The target is a DUF4252 domain-containing protein from Cytophagales bacterium WSM2-2.

Target sequence: MKQLLTIAFLVFSMTAFSQTLKEKQALANVSLESAEKTLKEATGKDIKIEIDTKSFSGDMDAIDYLQSRATKVANGISKLCYNDIGKNAFNGKKITKIKLVNLSTGKKSIVIANGVLIVTNNTSSENYQEDEIKDVIENML

Starting minibinder: SEYEVLMNTEGMNTDELIELVEAIIAMLQSDYEEADEEERESIRAVLAEAYAYLGELLEQQAEENQ

Folding the sequences together gives this model.
């Protein structure tokens, strides 16, 4: 009885978020090294930027903007950390990872959860600018 | 607790918050599939908080729809 529910759940999970070959290639071509270097220089910490790839399925415009999103997040944090007060406040949250999430119909948001900074937005209608990233995160500290 | 959760959700209504929390849960479930055991323990803690918050939001949504 319970195995039938488990099998159905796994099948739904596998079929809900398929991606085309072109989408997979575009995601693989996103370079995060420059933004991660900016974060290292600004914070003194190794912070990884990761993409929630399933949330981008079917949204090539959002995929095409991913490198710009990563740059804006890193630059916004860099502006926040330009002095020791901002840098110490940010580092006090002990962020080790930034997760870039697409939400095509929702509002943009920033969430800090257990060392992960989660940036969610719809790049076709709601994008964070780098000064916005700075201000939003600053107000969360 | 060391499991601190902070959200900027300025101007979001209950339906928008539910959508956001569901997206975060989906992202965490995807990360869980590929994580090692140490990361999985951390993810489970955040998922528990996210599900609890989702339950509160769904209750609020039901009250608003009365």
């Amino acid at each position: 009885m319970k195995q039938l529910l488990t099998i159905a759940f796994l099948v739904f999970s596998m079929t809900a978020f398929s991606q085309t070959l072109k989408e997979k290639q575009a995601l693989a071509n996103v370079s995060l090294e420059s933004a991660e270097k900016t974060l290292k220089e600004a914070t003194g910490k190794d912070i990884k930027i990761e993409i929630d790839t399933k949330s981008f399925s079917g949204d090539m415009d959002a995929i095409d903007y991913l490198q710009s999103r990563a740059t804006k997040v890193a630059n916004g944090i860099s502006k926040l950390c330009y002095n020791d007060i901002g840098k110490n406040a940010f580092n006090g949250k002990k962020i080790t990872k930034i997760k870039l999430v697409n939400l095509s119909t929702g509002k943009k948001s920033i969430v800090i959860a257990n060392g992960v900074l989660i940036v969610t937005n719809n790049t076709s209608s709601e994008n964070y600018q780098e000064d916005e990233i700075k201000d939003v995160i600053e107000n969360m500290l | 607790s060391e499991y601190e959760v902070l959200m900027n959700t300025e101007g979001m209504n209950t339906d928008e918050l539910i959508e956001l929390v569901e997206a975060i849960i989906a992202m965490l479930q995807s990360d869980y599939e590929e994580a090692d055991e140490e990361e999985r323990e951390s993810i489970r803690a955040v998922l528990a908080e996210a599900y609890a918050y989702l339950g509160e939001l769904l209750e609020q949504q039901a009250e608003e729809n009365q």

All structures and binding outcomes here are computer predictions, with nothing measured at the bench.

## Mutant 1: position 8

The first substitution is N to F at position 8, where the binder's strand pairs with target I110 and N8 rests against target V136 and M140. Predicted affinity drops sharply relative to the starting design, which remains the current lead. No reliable pose emerges, perhaps because a ring is too bulky here.

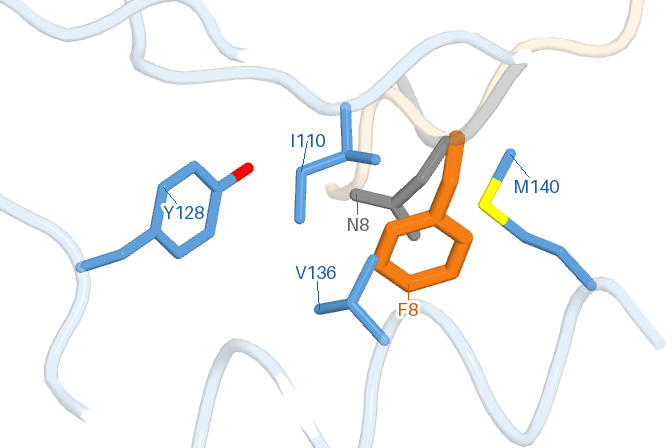
N to F at position 8 near target I110, V136 and M140, with the old side chain gray, the new one orange and target residues blue. Only one of the repeated predictions is pictured each time, with dashes for its possible hydrogen bonds; some don't hold up in repeat predictions, and the text doesn't count them.

## Mutant 2: positions 5, 6 and 16

This combines V to I at position 5, L to D at 6 and E to K at 16. V5 touches target A113, L6 touches K93 and pairs with I112, and E16 lies against K107. The computed binding call is weaker. The binder docks differently, with I5 on target M14 and no lasting contacts from D6 or K16. A charge on the strand or a lysine facing K107 could each be responsible.

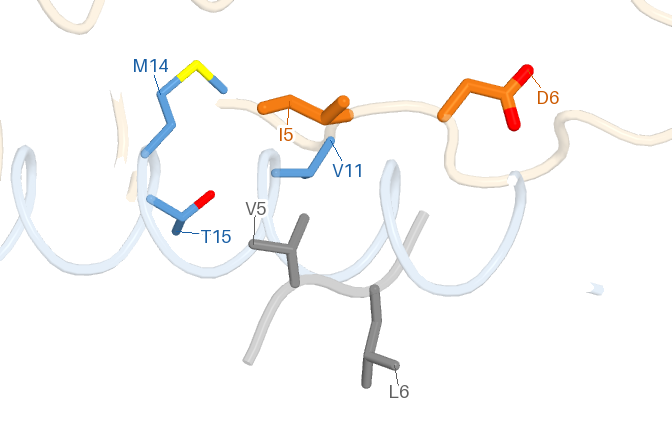
V to I at position 5 and L to D at 6 near target V11, M14 and T15, with the old binder overlaid on the new pose.

## Mutant 3: position 20

L20, on the binder's first helix, sits against target S109 and T120. Changing L to Y at position 20 greatly reduces predicted binding. The complex has no dependable pose, suggesting too little room for tyrosine.

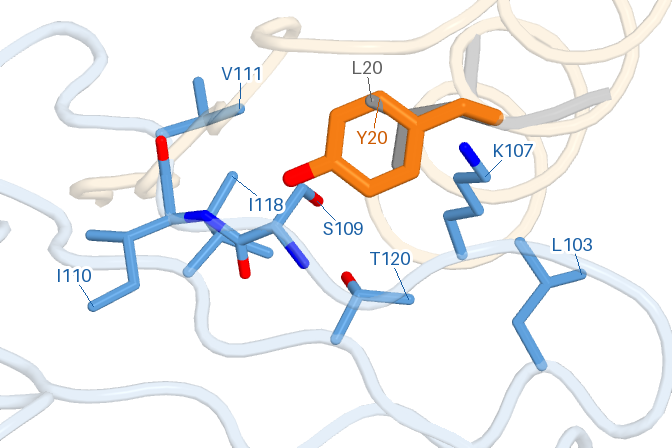
L to Y at position 20, overlaid on the earlier pose near target S109, V111 and T120.

## Mutant 4: position 16

E to L at position 16 replaces the helix residue lying against target K107. Modelled affinity falls far below the current lead's. No convincing pose is found. Leucine keeps a greasy surface but loses the negative charge, which probably matters beside a lysine.

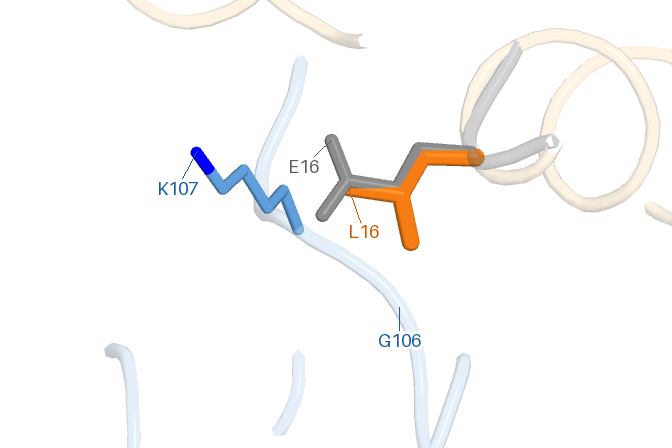
E to L at position 16, overlaid on the earlier pose beside target G106 and K107.

## Mutant 5: position 8

N to D at position 8 puts an acid where the amide meets target V136 and M140. The predicted call is much weaker, with no trustworthy pose. Since the two side chains are nearly the same shape, the likely cost is a charge against a hydrophobic patch.

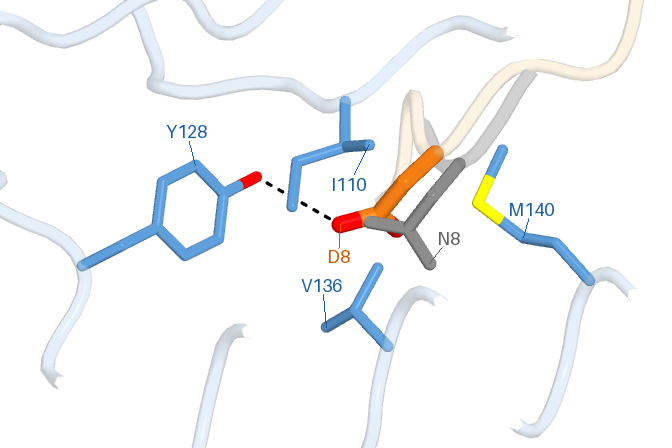
N to D at position 8 beside target I110, V136 and M140.

## Mutant 6: position 7

Binder M7 leans from the strand onto target V111. Swapping M to Q at position 7 reduces predicted binding. The pose changes and Q7 finds no stable partner, so this spot probably prefers a hydrophobic side chain.

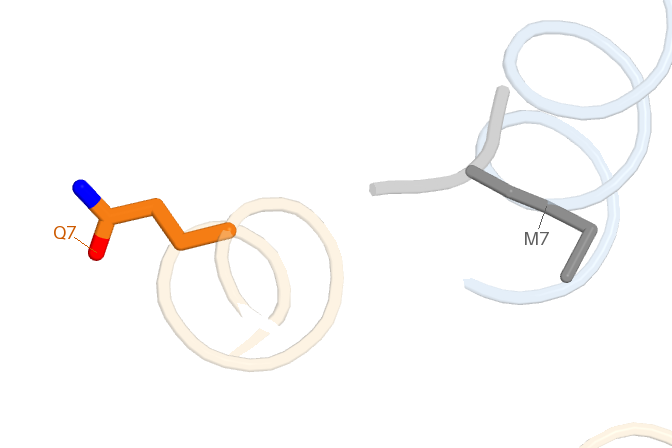
M to Q at position 7, with the old binder overlaid on the new pose and no target residue near enough to draw.

## Mutant 7: positions 6, 31 and 42

Here we have L to F at position 6, D to N at 31 and S to F at 42. L6 contacts target K93 and I112, D31 forms a salt bridge with K99 while sitting near the acidic E50, and S42 hydrogen-bonds to N114. Computed affinity decreases steeply, and the pose is unresolved. Added bulk or lost polar bonds might explain it, but the substitutions cannot be separated.

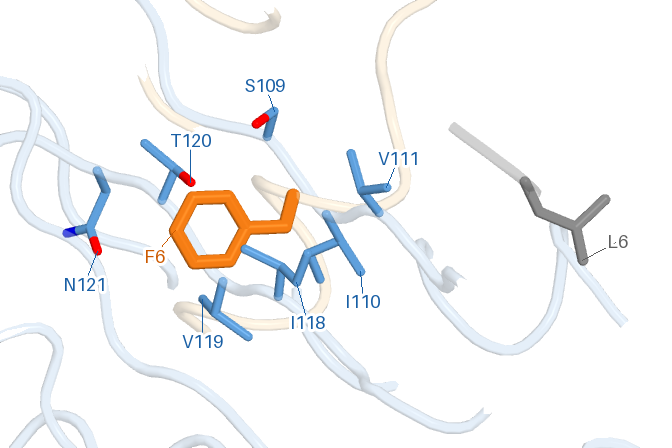
L to F at position 6, overlaid on the earlier pose, with target I110, V111 and T120 among the residues drawn.

## Mutant 8: position 23

A to Y at position 23 alters a first-helix residue that only grazes target L103. The predicted call improves, making this the current lead. Y23 lies against target D52, V101 and L103 and hydrogen-bonds to D52, while binder L20 shifts from S109 and T120 to V111. Tyrosine seems to fill vacant space, its ring covering the hydrophobic residues and its hydroxyl suiting the acid.

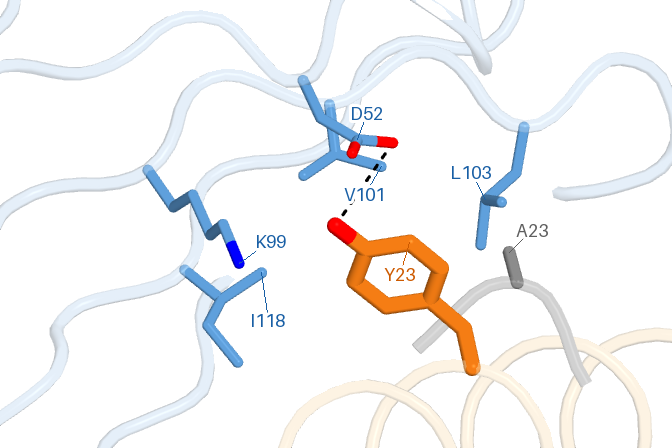
A to Y at position 23 among target D52, V101 and L103.

## Mutant 9: position 27

Binder M27 rests on target K99, V116 and I118. Going from M to I at position 27 strongly reduces expected binding. I27 keeps K99 and I118 but loses V116, and binder L28 leaves target N114. A shorter, branched side chain may fit this surface less well than flexible methionine.

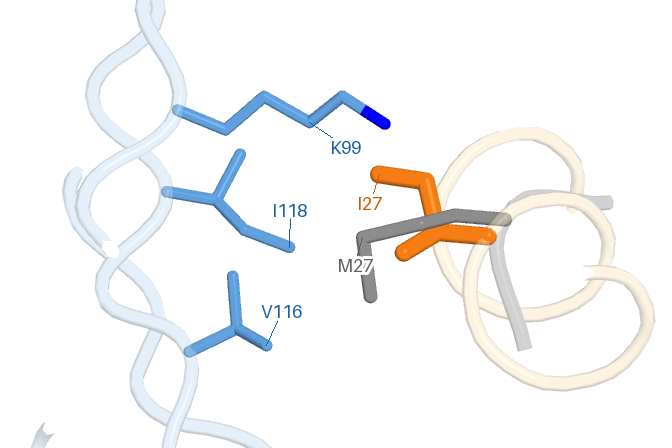
M to I at position 27 beside target K99, V116 and I118.

## Mutant 10: position 12

M to F at position 12 changes a loop residue touching target K107 and S109. Predicted affinity increases, and this becomes the current lead. F12 keeps both contacts and adds K108, while binder E16 returns to K107. The flat ring plausibly covers this stretch better.

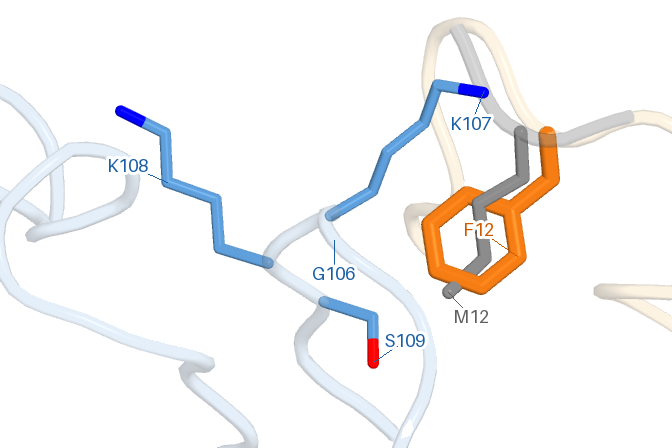
M to F at position 12 along target K107, K108 and S109.

## Mutant 11: position 23

Y to M at position 23 replaces the ring that contacts target D52, V101 and L103. The modelled call is far weaker. M23 merely brushes target V101, I118 and T120, the D52 hydrogen bond disappears, and binder F12 loses K108 and S109. Hydrophobicity alone appears insufficient here.

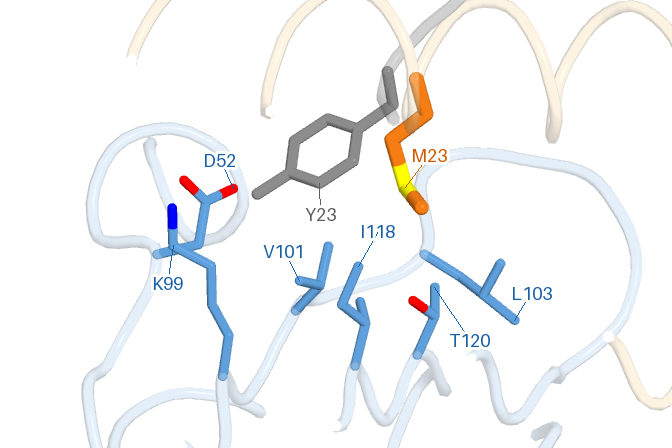
Y to M at position 23 near target D52, V101 and L103.

## Mutant 12: position 16

Binder E16 now touches target T105 and forms a salt bridge with K107. Changing E to R at position 16 cuts predicted binding heavily. The binder repositions, leaving R16 without a regular partner. Together with the leucine and lysine mutants, this suggests that K107 favors an acid opposite it.

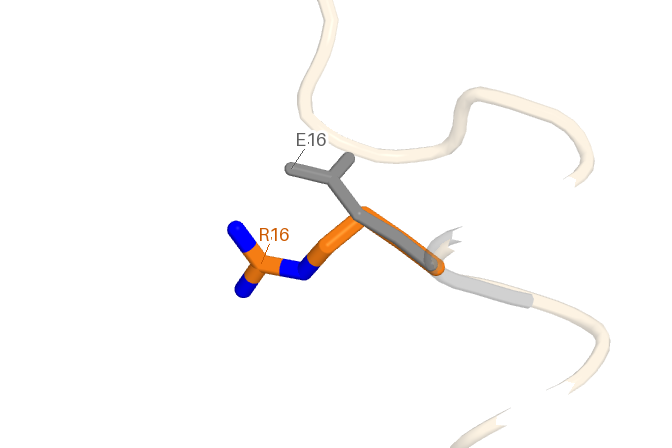
E to R at position 16, with the old binder overlaid on the new pose and no target residue within drawing range.

## Mutant 13: positions 1, 12 and 19

The substitutions are S to N at position 1, F to M at 12 and E to Q at 19. S1 has no consistent contact, F12 covers target K107 through S109, and E19 hydrogen-bonds to S104. Computed affinity is far lower. N1 stays free, M12 touches only K107, Q19 bonds to T105, and binder E16 loses its packing on T105 and K107. Removing the ring probably contributes, given mutant 10, though the other substitutions may too.

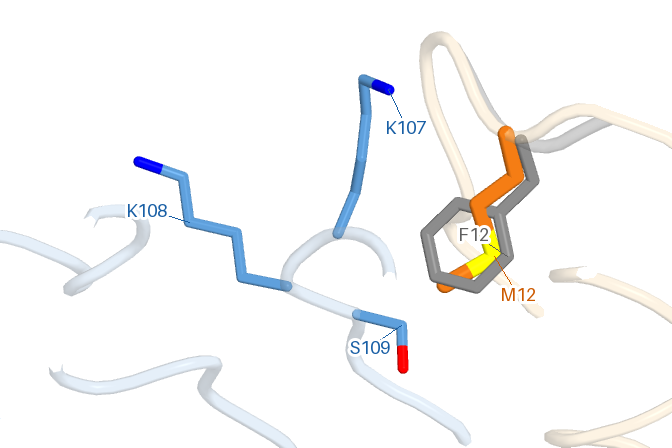
F to M at position 12 beside target K107, K108 and S109.

## Mutant 14: positions 2, 19 and 20

Next come E to Q at position 2, E to D at 19 and L to K at 20. E2 forms a salt bridge with target K94, E19 bonds to S104, and L20 rests on L103 and V111. The predicted call weakens greatly, with no credible pose. A lysine against hydrophobic residues is a likely culprit, although it is not tested alone.

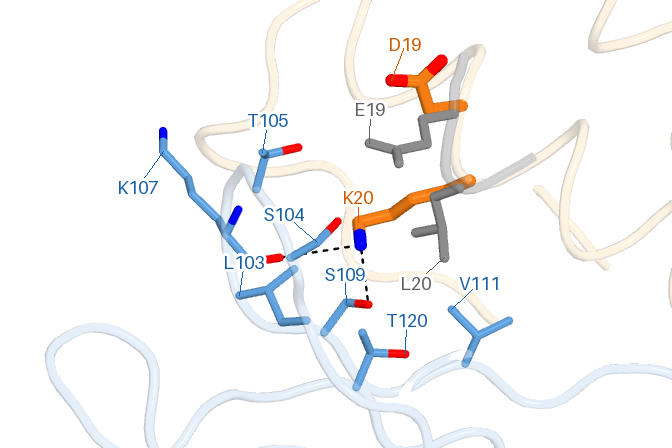
E to D at position 19 and L to K at 20 near target L103, S104 and V111.

## Mutant 15: positions 7, 12 and 46

This mutant has M to W at position 7, F to Y at 12 and V to F at 46. M7 touches target V111, F12 covers K107 through S109, and V46, on the second helix, scarcely reaches A113 and N114. Together they boost predicted binding greatly, and all three enter the current lead.

W7 stays on V111. Y12 keeps the ring contacts and adds hydrogen bonds to S109 and the K107 backbone, while F46 spreads across V111, A113, V116 and I118. The extra bonds and hydrophobic coverage plausibly outweigh the loss of binder E2's salt bridge and E19's bond to S104, but no single substitution can take the credit.

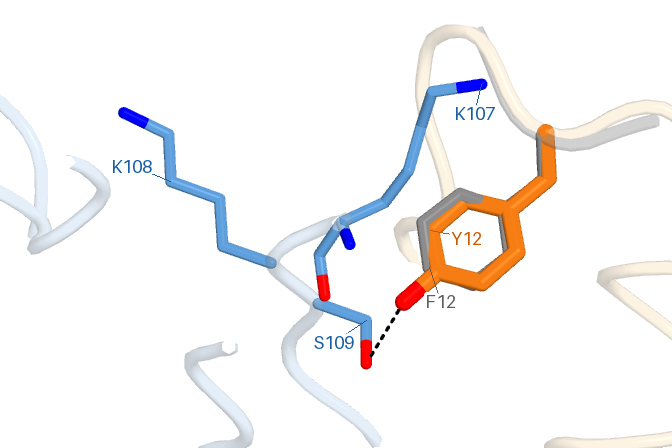
F to Y at position 12 against target K107, K108 and S109.

## Mutant 16: position 27

M to R at position 27 replaces a side chain nestled among target D52, K99, V101 and I118. Modelled affinity decreases sharply. R27 only skims K99, V116 and I118, and the salt bridges from binder D31 to K99 and E39 to K97 vanish. Like isoleucine, arginine seems a poor fit, and its charge may also repel K99.

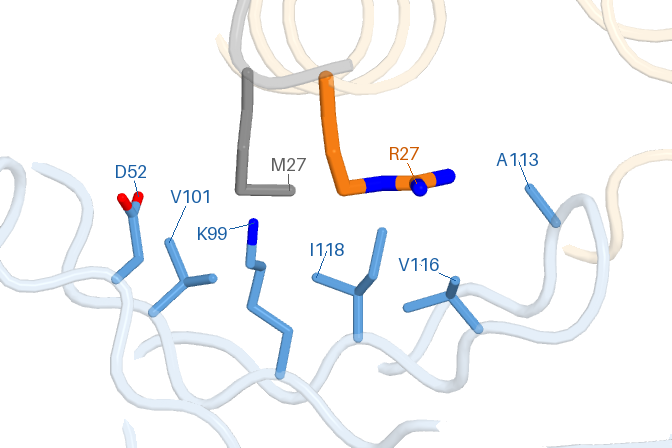
M to R at position 27 near target D52, K99, V101 and I118.

## Mutant 17: position 8

N to V at position 8 revisits the strand residue contacting target I110, V136 and M140. The predicted call is much weaker. V8 preserves those contacts, although binder M27 loses D52 and V101, and D31 loses its salt bridge. The local contacts do not explain why asparagine does better.

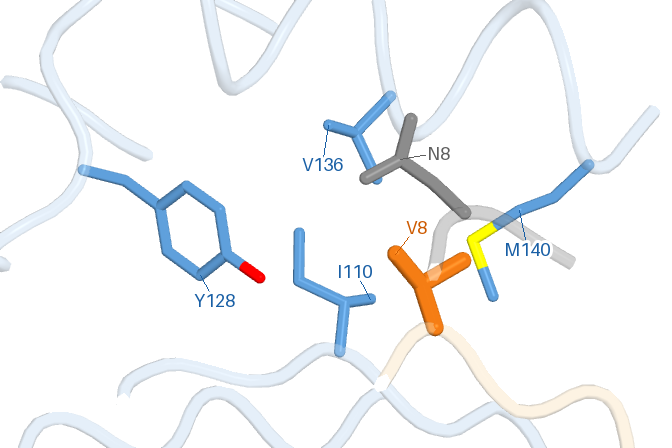
N to V at position 8 beside target I110, V136 and M140.

## What the target wants

The best design is mutant 15, which carries W7, Y12, Y23 and F46. It has a confidently modelled interface and is predicted to bind far better than the starting design.

Final sequence: SEYEVLWNTEGYNTDELIELVEYIIAMLQSDYEEADEEERESIRAFLAEAYAYLGELLEQQAEENQ

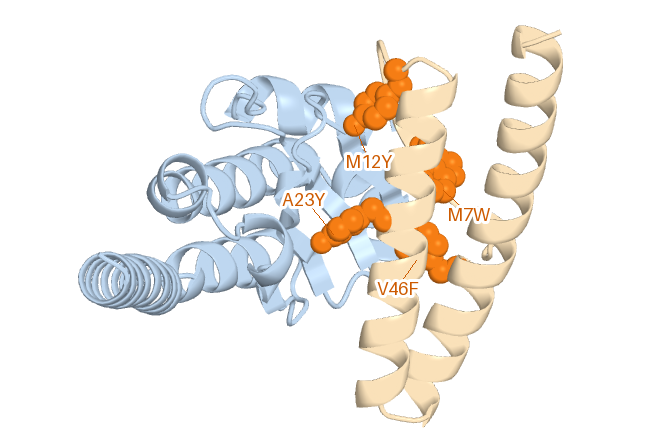
The final complex, with the target pale blue, the binder pale orange and side chains that differ from the start as orange spheres.

The predictions favor a binder strand that pairs through positions 6 and 8 with target I112 and I110, with asparagine at 8 and a hydrophobic residue at 7 over V111. They favor aromatics at binder position 12 along K107 through S109, and at 23, where tyrosine covers V101 and L103 and bonds to D52. The best design also places phenylalanine at 46 over the V111, A113, V116 and I118 patch, though this is never tested alone.

Binder L20 and M27 are best kept, as is E16 facing target K107. Binder D31 and E39 supply further acids for target K99 and K97. The predictions argue against F, D or V at position 8, glutamine at 7, leucine or a positive charge at 16, tyrosine at 20, alanine or methionine at 23, and isoleucine or arginine at 27.